The starting design was an antibody Fv directed at an HP0268 domain-containing protein from Helicobacter. All structures and outcomes described here were computed; none was measured in an experiment.

Target sequence: MDIKLAREHINQKPVKIAIKKLEEMLEAKKTDIFYCDKENSHKEITNLIEYFAKKGKHAYCREVRYGLDEGDYMYEIHIM

Starting design: VH: EVQLVESGGGLVQPGGSLRLSCAASGFTFKYHYIHWVRQAPGKGLEWVGWIETKDGSTDYADSVKGRFTISADTSKNTAYLQMNSLRAEDTAVYYCARGLPFFAYWGQGTLVTVSS VL: DIQMTQSPSSLSASVGDRVTITCRASQDVYDLLAWYQQKPGKAPKLLIYSADTLESGVPSRFSGSGSGTDFTLTISSLQPEDFATYYCQQSDGSLWTFGQGTKVEIK

Structure prediction before any mutation:
């Protein structure tokens, strides 16, 4: 199962990554926060949350705005 | 519109200290990864370290661990590189960059020269 | 540490030439590979990310291919503005590491 990382700018195609690979990257880079693109469906975000729940972790997800336009948002994910 | 502007470079003696700034504009600073990347004269690129600007998490290349510290002030939209115990081999142009997993935005760099 | 080795270190080419640059990782980095262009006195510029995806505004004569350990940047018809140094970069490990660079010079 894949997740899209937040695009760096509006005209960029989001980086797609397998959730297992994302977990490995977060451990290697020693970070618990990352940002997911607005194009992730509700199901894709739910799959991410359930993946970490099966590992005994809680994935807190909230929408964050980085601009004034309606499309200027992404999902902040914090793994605890 | 996104801009990263480094400042604070200059000449410093071995063993000295220097603080670089990376001033950000055109985006919400708090939700990003800011990297420092350096390039010694005539040499390639070397990643130095990074900060996640929401929670302040950092990591560093082995060559600078214990000597360099990255921080951020979200009220000023600025990341900092504090460099201590400077050595001749730290002489480089220092860039700040933004992105994960790849670096989509770069500043123009600031030169640090470590020389007696 | 994941080491990135580029080949060649430098090359001379004429406008219109097809140019190929390779990058080899010391271990599997999947598609977590980018290519950057740097001109003298300038910051690097992202060209290609995720091994084969063109960054916005990058001309279609640039292409990337490969996965795992072996990656290629190709310029199908070299233009005057393409004379620069090119770097690959992996993002898989705990560190970000760059190749040593490939300088493309005018013949």
């Amino acid at each position: 199962m894949d997740i899209k990382l937040a695009r760096e700018h509006i005209n960029q195609k989001p980086v797609k990554i397998a959730i297992k690979k994302l977990e490995e990257m977060l451990e290697a880079k020693k970070t618990d926060i990352f940002y997911c693109d607005k194009e992730n469906s509700h199901k894709e975000i739910t799959n991410l949350i359930e993946y970490f729940a099966k590992k005994g972790k809680h994935a807190y997800c909230r929408e964050v705005r980085y601009g004034l336009d309606e499309g200027d948002y992404m999902y902040e994910i914090h793994i605890m | 519109e996104v801009q990263l502007v480094e400042s604070g470079g200059g000449l410093v003696q071995p063993g000295g200290s220097l603080r670089l700034s990376c001033a950000a504009s055109g985006f919400t600073f708090k939700y990003h990864y800011i990297h420092w990347v350096r390039q010694a004269p005539g040499k390639g690129l070397e990643w130095v370290g990074w900060i996640e600007t929401k929670d302040g998490s950092t990591d560093y290349a082995d060559s600078v661990k214990g000597r360099f510290t990255i921080s951020a002030d979200t009220s000023k939209n600025t990341a900092y590189l504090q460099m201590n115990s400077l050595r001749a081999e730290d002489t480089a142009v220092y860039y700040c960059a933004r992105g994960l997993p790849f670096f989509a935005y770069w500043g123009q760099g600031t030169l640090v020269t470590v020389s007696s | 540490d994941i080491q990135m080795t580029q080949s060649p270190s430098s090359l001379s080419a004429s406008v219109g030439d097809r140019v190929t640059i390779t990058c080899r990782a010391s271990q599997d980095v999947y598609d977590l590979l980018a290519w950057y262009q740097q001109k003298p006195g300038k910051a690097p510029k992202l060209l290609i990310y995720s091994a084969d995806t063109l960054e916005s505004g990058v001309p279609s004569r640039f292409s990337g291919s490969g996965s795992g350990t072996d990656f290629t940047l190709t310029i199908s018809s070299l233009q005057p503005e393409d004379f620069a140094t090119y770097y690959c970069q992996q993002s898989d490990g705990s560190l970000w590491t760059f190749g040593q660079g490939t300088k493309v010079e005018i013949k």

Residues are numbered sequentially along each chain. Antibody residues are labelled heavy or light, and unlabelled residues belong to the target.

Heavy CDR1 and CDR2 lay against the target's strands around Ile33 and Tyr35. Heavy CDR3 reached Leu5, Glu8, His9 and Val15 in the N-terminal loop region, while light CDR2 and the adjacent framework met the stretch from His9 to Val15. Light CDR1 and CDR3 faced the helix bearing Lys21 and Lys29. Each mutant was built from, and compared with, the best design so far, termed the parent.

The first mutant changed heavy His32 to Leu and light Thr53 to Asp. The histidine had only grazed Glu8 and Tyr35, and the threonine had rested against Lys13. Predicted binding was reduced. Light Asp53 formed a salt bridge with Lys13, while heavy Leu32 made no lasting contact. The histidine may have helped shape its loop, or the exposed salt bridge may not have repaid the cost of desolvation.

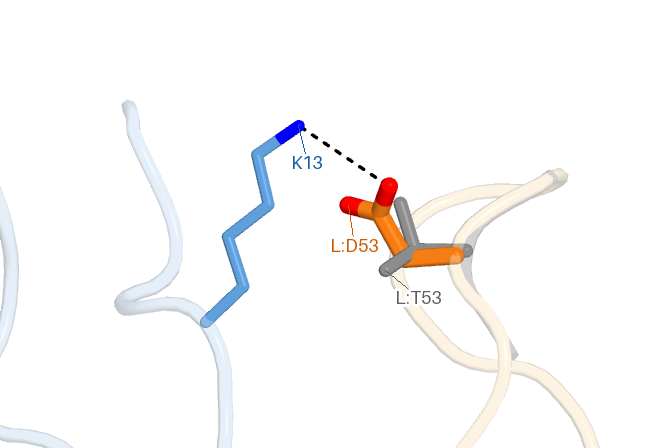
Light Thr53 to Asp beside target Lys13, with the old side chain in gray, the new one in orange and the target in blue. Dashes in these pictures mark polar contacts in a single prediction; only those that persist from model to model count as bonds in the text.

Light Ser94 to Asp was paired with light Trp96 to Tyr. The serine had made glancing contact with Ala28 and Lys29, and the tryptophan had packed against Lys29. The pair was predicted to be deleterious. Light Asp94 settled against Ala28 and light Tyr96 still met Lys29, but light Thr53 left Lys13. A smaller ring may have covered the lysine's aliphatic stem less well.

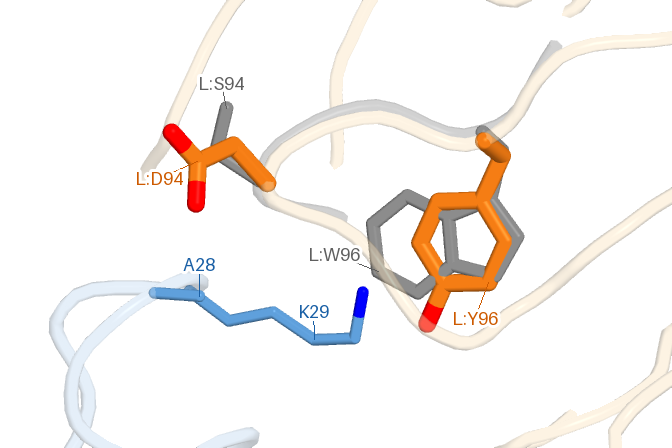
Light Ser94 to Asp and light Trp96 to Tyr, with target Ala28 and Lys29.

Light Ser94 to Asp, again at the edge of Ala28 and Lys29, was then combined with heavy Phe29 to Ile, at a position with no stable target contact. This mutant was expected to enhance affinity and became the parent. Light Asp94 packed on Ala28, and heavy Ile29 stayed clear of the target. Heavy Thr28 lost its hold on Tyr66, and heavy Glu52 its hydrogen bond to Tyr35, so the contacts did not readily explain the gain. Since both mutants carried light Asp94, the tryptophan swap was the likelier liability in the previous one.

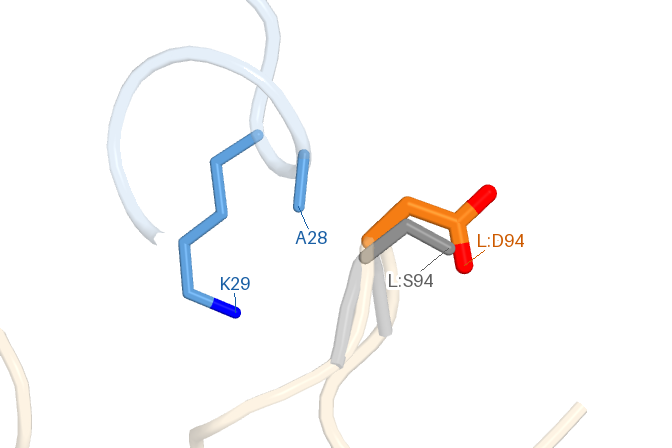
Light Ser94 to Asp, with target Ala28 and Lys29.

The next swaps were heavy Leu100 to Asp and light Ser91 to Arg. The old residues had used their backbones to hydrogen-bond to Glu8 and Lys29, respectively. By the model, this mutant was far less likely to bind, and it could not be placed reliably on the target. Like-charge repulsion was a plausible cause, since the swaps would have put an acid near Glu8 and a bulky base near Lys29.

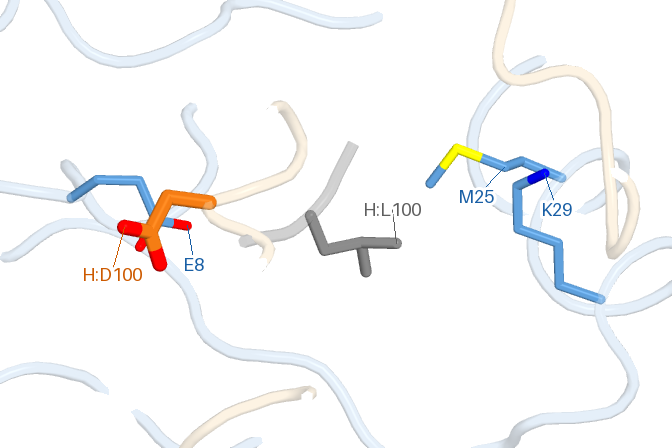
Heavy Leu100 to Asp, overlaid on the parent's pose, with target Glu8, Met25 and Lys29.

In heavy CDR2, Glu52 was changed to Asn and Asp55 to Glu. Both had leaned on Ile33, with the aspartate also close to the like-charged Asp32. The predicted effect was positive, and both swaps were carried forward. Heavy Asn52 hydrogen-bonded to Thr31 and the Ile33 backbone. Heavy Glu55 packed on Thr31 and Ile33 and hydrogen-bonded to Thr31 and the Asp32 backbone, although it remained near that residue's charge. A neutral amide and a longer acid probably matched the polar groups exposed along this strand edge better.

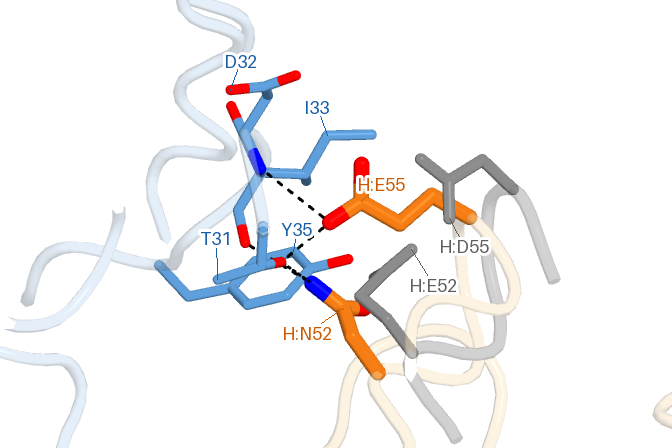
Heavy Asp55 to Glu and heavy Glu52 to Asn, with target Thr31, Asp32, Ile33 and Tyr35.

Heavy Tyr31, which lay across Tyr35, Val64 and Met74, was changed to Ile, and heavy Glu55, with its new bonds to Thr31 and Asp32, to Arg. The combination was expected to reduce affinity. Heavy Ile31 kept Tyr35 and Met74 but traded Val64 for Tyr66. Heavy Arg55 formed a salt bridge with Asp32 but gave up the glutamate's hydrogen bonds, and heavy Asn52 lost the Ile33 backbone. Charge pairing apparently did not offset the disturbed bonding or the missing ring.

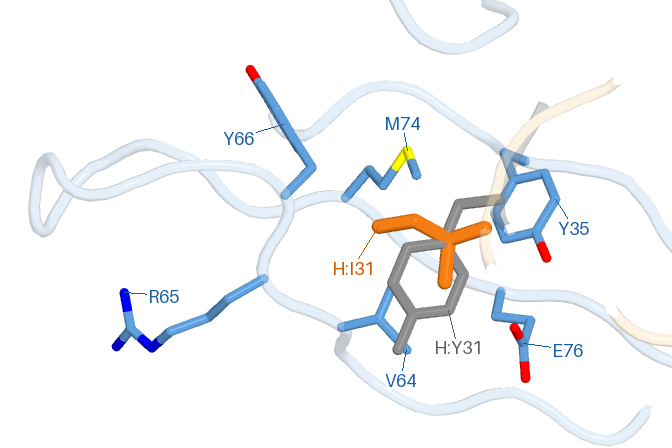
Heavy Tyr31 to Ile, with target Tyr35, Val64, Tyr66 and Met74.

Another mutant changed heavy Tyr31 to Gln and heavy Tyr105 to Asp, removing the rings from the Tyr35 patch and from Glu8 and His9. Predicted binding was greatly reduced. Heavy Gln31 touched the same residues as the tyrosine, and heavy Asp105 hydrogen-bonded to His9. However, heavy Leu100 lost its bond to Glu8, light Tyr49 slipped off Gln12 and light Thr53 off Lys13. An added acid near Glu8 may have unsettled the grip on this loop.

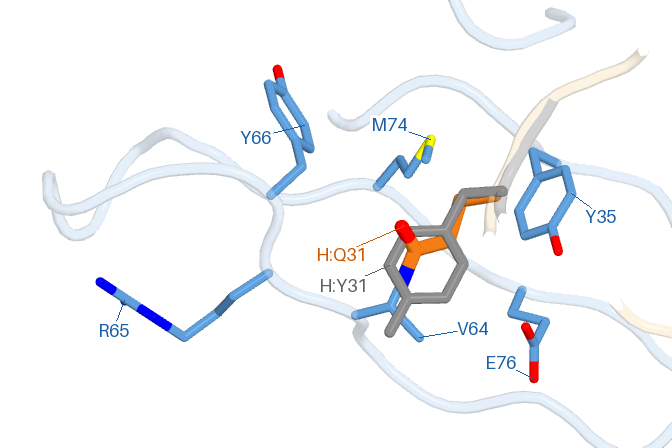
Heavy Tyr31 to Gln, with target Tyr35, Val64 and Met74.

Heavy Thr58 to Gln came with light Tyr30 to Leu. The threonine had just brushed Lys29, and the tyrosine had packed on Lys21. The pair was predicted to be neutral, and the parent was retained. Heavy Gln58 found no regular partner, while light Leu30 still covered Lys21, suggesting that an aliphatic side chain could serve there about as well as a ring.

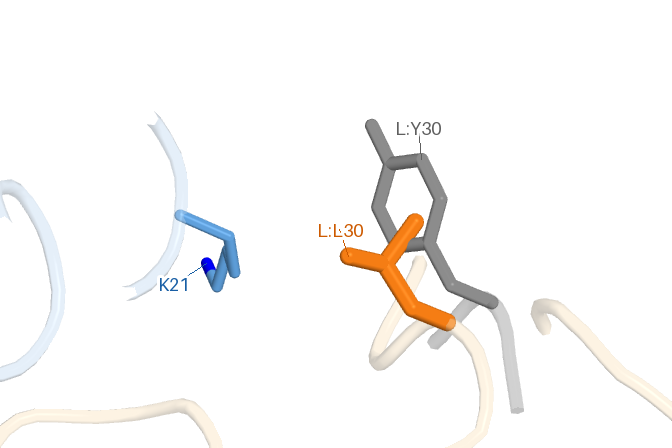
Light Tyr30 to Leu, with target Lys21.

Heavy Lys54 was then changed to Glu and light Tyr49 to Ser. The lysine had packed on Ile33 and formed a salt bridge with Glu76; the tyrosine had covered Gln12 and Val15 and hydrogen-bonded to the Lys13 backbone. The predicted effect was strongly negative. Heavy Glu54 paired with Arg62 but sat against the like-charged Glu76. Light Ser49 no longer engaged the target, the pose shifted, and light Glu55 lost its bond to His9. Either the repulsion or the vacated space could have been responsible.

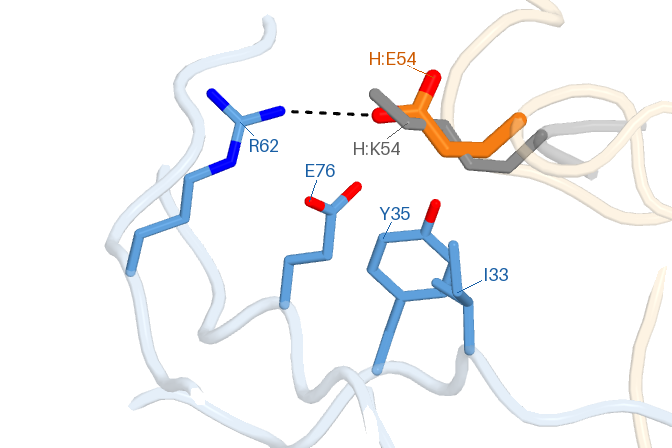
Heavy Lys54 to Glu, with target Ile33, Arg62 and Glu76.

In heavy CDR3, Arg98 was changed to Phe and Phe102 to His. The arginine had held Glu8 by a salt bridge and a bond to its backbone, and the phenylalanine had rested on Val15. A large reduction in affinity was expected, and no dependable pose emerged. Phenylalanine could supply neither of the arginine's polar interactions, and histidine was probably a poorer partner for valine.

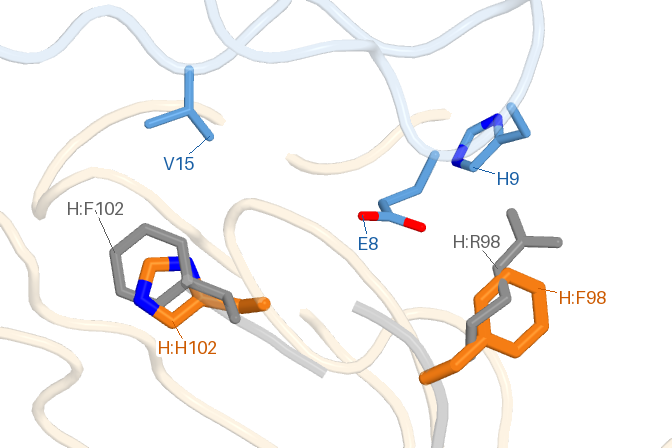
Heavy Arg98 to Phe and heavy Phe102 to His, overlaid on the parent's pose, with target Glu8, His9 and Val15.

Heavy Tyr31 to Trp, on the Tyr35 patch, was combined with heavy Glu55 to Ser, beside Thr31, Asp32 and Ile33. The model made this mutant much less likely to bind. Heavy Trp31 kept the tyrosine's partners, but heavy Ser55 only packed on Ile33. Heavy Trp50 moved from Lys29 toward Met25 and Lys30, and heavy Leu100 left Met25. Serine was probably too short to maintain the glutamate's hydrogen bonds, though the larger ring may also have displaced the interface.

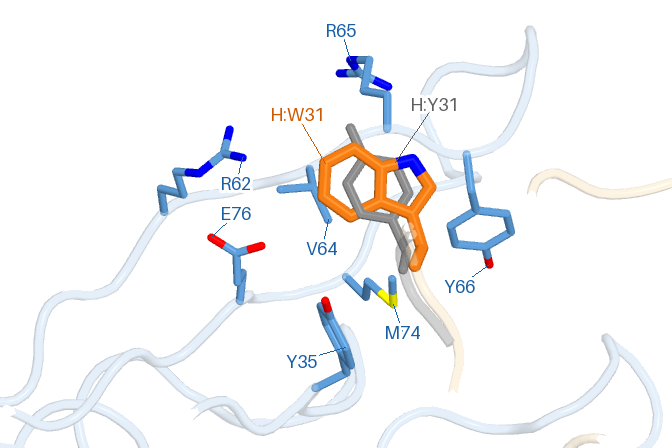
Heavy Tyr31 to Trp, with target Tyr35, Val64 and Met74.

Heavy Tyr31 to Gln, at the same patch, recurred alongside heavy Asn52 to Met, which replaced the amide bonded to Thr31 and the Ile33 backbone. These swaps were predicted to be deleterious. Heavy Gln31 again preserved the tyrosine's contacts, while heavy Met52 packed on Ile33 and Tyr35 without hydrogen bonding. Nonpolar contact seemed an inadequate substitute at the strand edge, although the glutamine may have shared the cost.

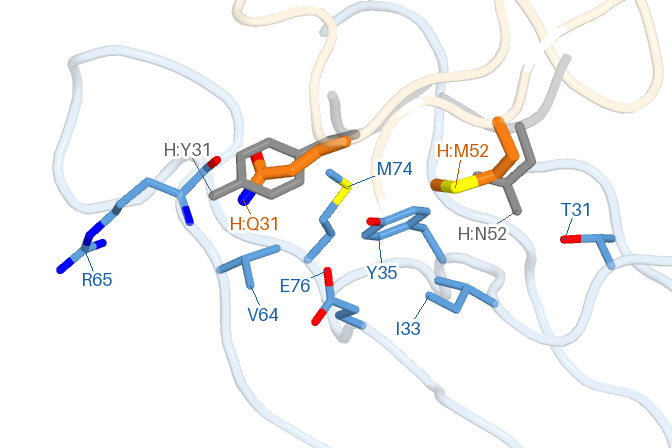
Heavy Tyr31 to Gln and heavy Asn52 to Met, with target Thr31, Ile33, Tyr35, Val64 and Met74.

The following mutant changed heavy Tyr33 to Phe and light Tyr30 to Lys. The heavy tyrosine had bonded to the Ile33 backbone and packed on Tyr35, and the light one had lain against Lys21. Predicted binding was reduced. Lacking the hydroxyl, heavy Phe33 merely skimmed Ile33. Light Lys30 disengaged, perhaps repelled by Lys21, and a new backbone bond from light Asp92 to Lys21 evidently did not compensate.

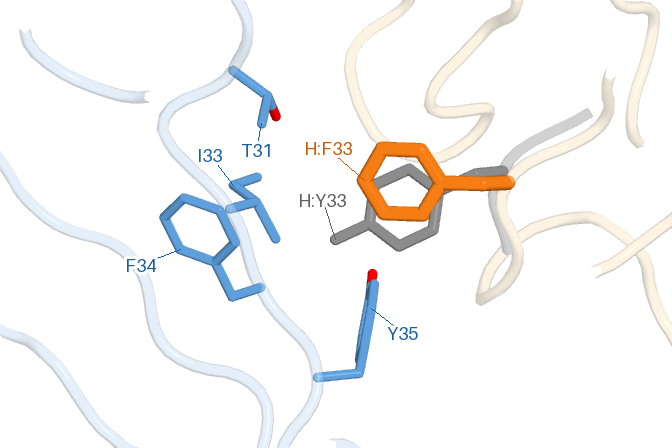
Heavy Tyr33 to Phe, with target Ile33 and Tyr35.

Heavy Lys30, marginally in contact with Tyr35, was changed to Leu, and heavy Tyr33, set against Ile33 and Tyr35, to Asn. The predicted effect was negative. Heavy Leu30 remained peripheral and heavy Asn33 lost touch with the target, although heavy Glu55 picked up a bond to the Ile33 backbone. Together with the phenylalanine mutant, this suggested that heavy position 33 needed both the ring's reach and its hydroxyl.

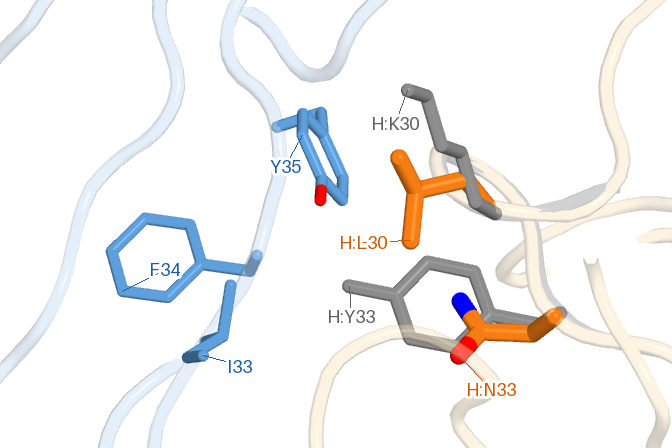
Heavy Tyr33 to Asn and heavy Lys30 to Leu, with target Ile33, Phe34 and Tyr35.

Heavy Leu100 to Phe was paired with heavy Pro101 to Leu. In the parent, the leucine had packed on Met25 and bonded through its backbone to Glu8, and the proline had touched Val15. The pair was predicted to be beneficial and was adopted. Heavy Phe100 packed on Leu5, Met25 and Lys29, heavy Leu101 on Leu5 and Met25, and light Leu32 also reached Met25. Fuller burial of this hydrophobic surface probably outweighed the loss of the Glu8 bond, the Val15 contact and light Thr53's packing on Lys13.

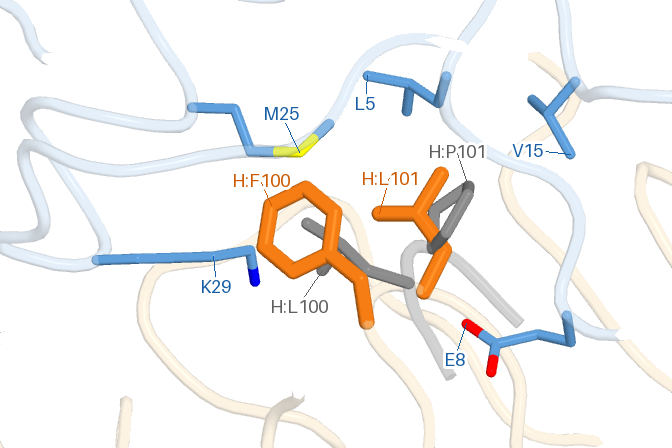
Heavy Leu100 to Phe and heavy Pro101 to Leu, with target Leu5, Glu8, Val15, Met25 and Lys29.

From this parent, heavy Tyr31 was changed to Lys and light Tyr49 to Gln. The former had covered Tyr35, Val64 and Met74, the latter Gln12, Val15 and the Lys13 backbone. Affinity was expected to fall. Heavy Lys31 bonded to the Arg65 backbone but left Met74. Light Gln49 bonded to Gln12 and the Lys13 backbone but left Val15. Heavy Phe100 gained a backbone bond to Glu8, while heavy Arg98 lost its salt bridge there. The added hydrogen bonds seemingly could not replace that bridge and the aromatic packing.

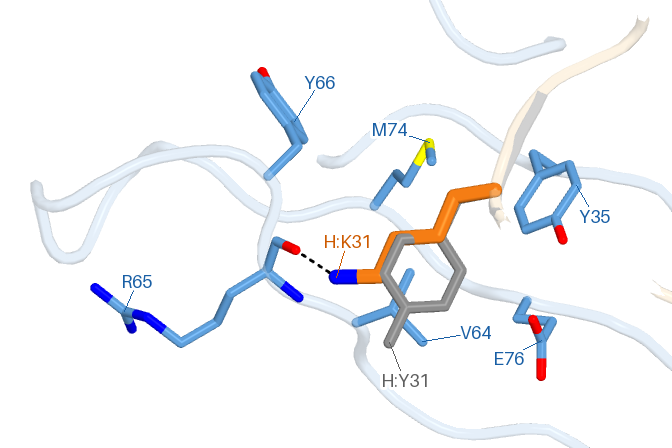
Heavy Tyr31 to Lys, with target Tyr35, Val64, Arg65 and Met74.

Heavy Ser57 to Thr and heavy Asp59 to Gln altered residues that had only skirted Lys30 and, for the serine, Thr31. Predicted binding was essentially unchanged, and neither swap was kept. Heavy Thr57 stayed at the margin and heavy Gln59 packed on Lys29, consistent with a tolerant rim.

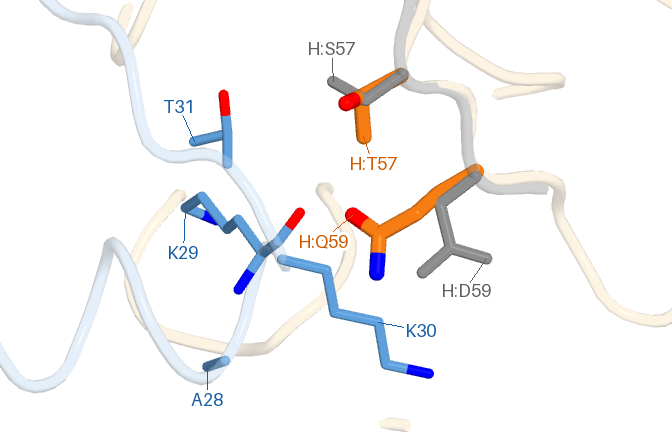
Heavy Asp59 to Gln and heavy Ser57 to Thr, with target Lys29, Lys30 and Thr31.

The best design overall carried heavy Ile29, Asn52, Glu55, Phe100 and Leu101 together with light Asp94. Its interface was modelled with confidence, and its predicted binding was greatly improved over the start.

Final design: VH: EVQLVESGGGLVQPGGSLRLSCAASGFTIKYHYIHWVRQAPGKGLEWVGWINTKEGSTDYADSVKGRFTISADTSKNTAYLQMNSLRAEDTAVYYCARGFLFFAYWGQGTLVTVSS VL: DIQMTQSPSSLSASVGDRVTITCRASQDVYDLLAWYQQKPGKAPKLLIYSADTLESGVPSRFSGSGSGTDFTLTISSLQPEDFATYYCQQSDGDLWTFGQGTKVEIK

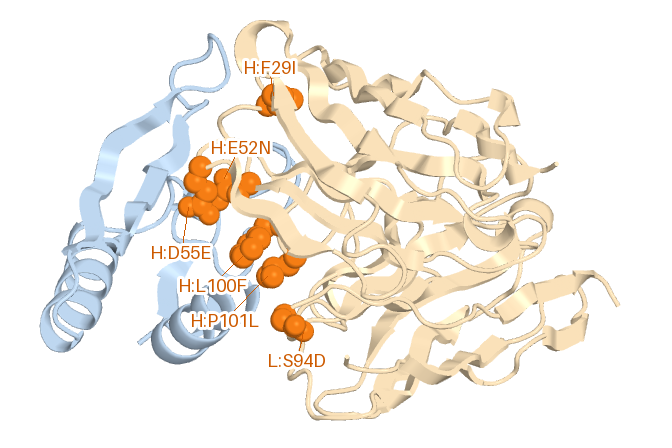
The whole final complex, with the target in pale blue, the antibody in pale orange and side chains that differ from the start as orange spheres.

Because swaps came in pairs, individual preferences remained inferences. The predictions favored large hydrophobic side chains at heavy 100 and 101 over Leu5 and Met25. Along the strand edge from Thr31 to Ile33, they favored well-placed hydrogen-bonding groups: heavy Tyr33, Asn52 and Glu55. They also favored keeping heavy Arg98 opposite Glu8 and heavy Lys54 opposite Glu76. Aromatic residues were preferred at heavy Tyr31 on Tyr35, Val64 and Met74, at heavy Phe102 and light Tyr49 on Val15, at heavy Tyr105 on His9, and at light Trp96 on Lys29. Heavy 57 to 59 appeared tolerant, and light 30 accepted leucine.

The predictions disfavored placing acids near Glu8 or Glu76, placing bases near Lys21 or Lys29, and exchanging interface rings for small or polar side chains. New salt bridges to Lys13, Asp32 or Arg62 did not rescue the mutants that formed them. On this target, the model preferred covered hydrophobic patches bordered by intact hydrogen bonds and the existing charge pairs.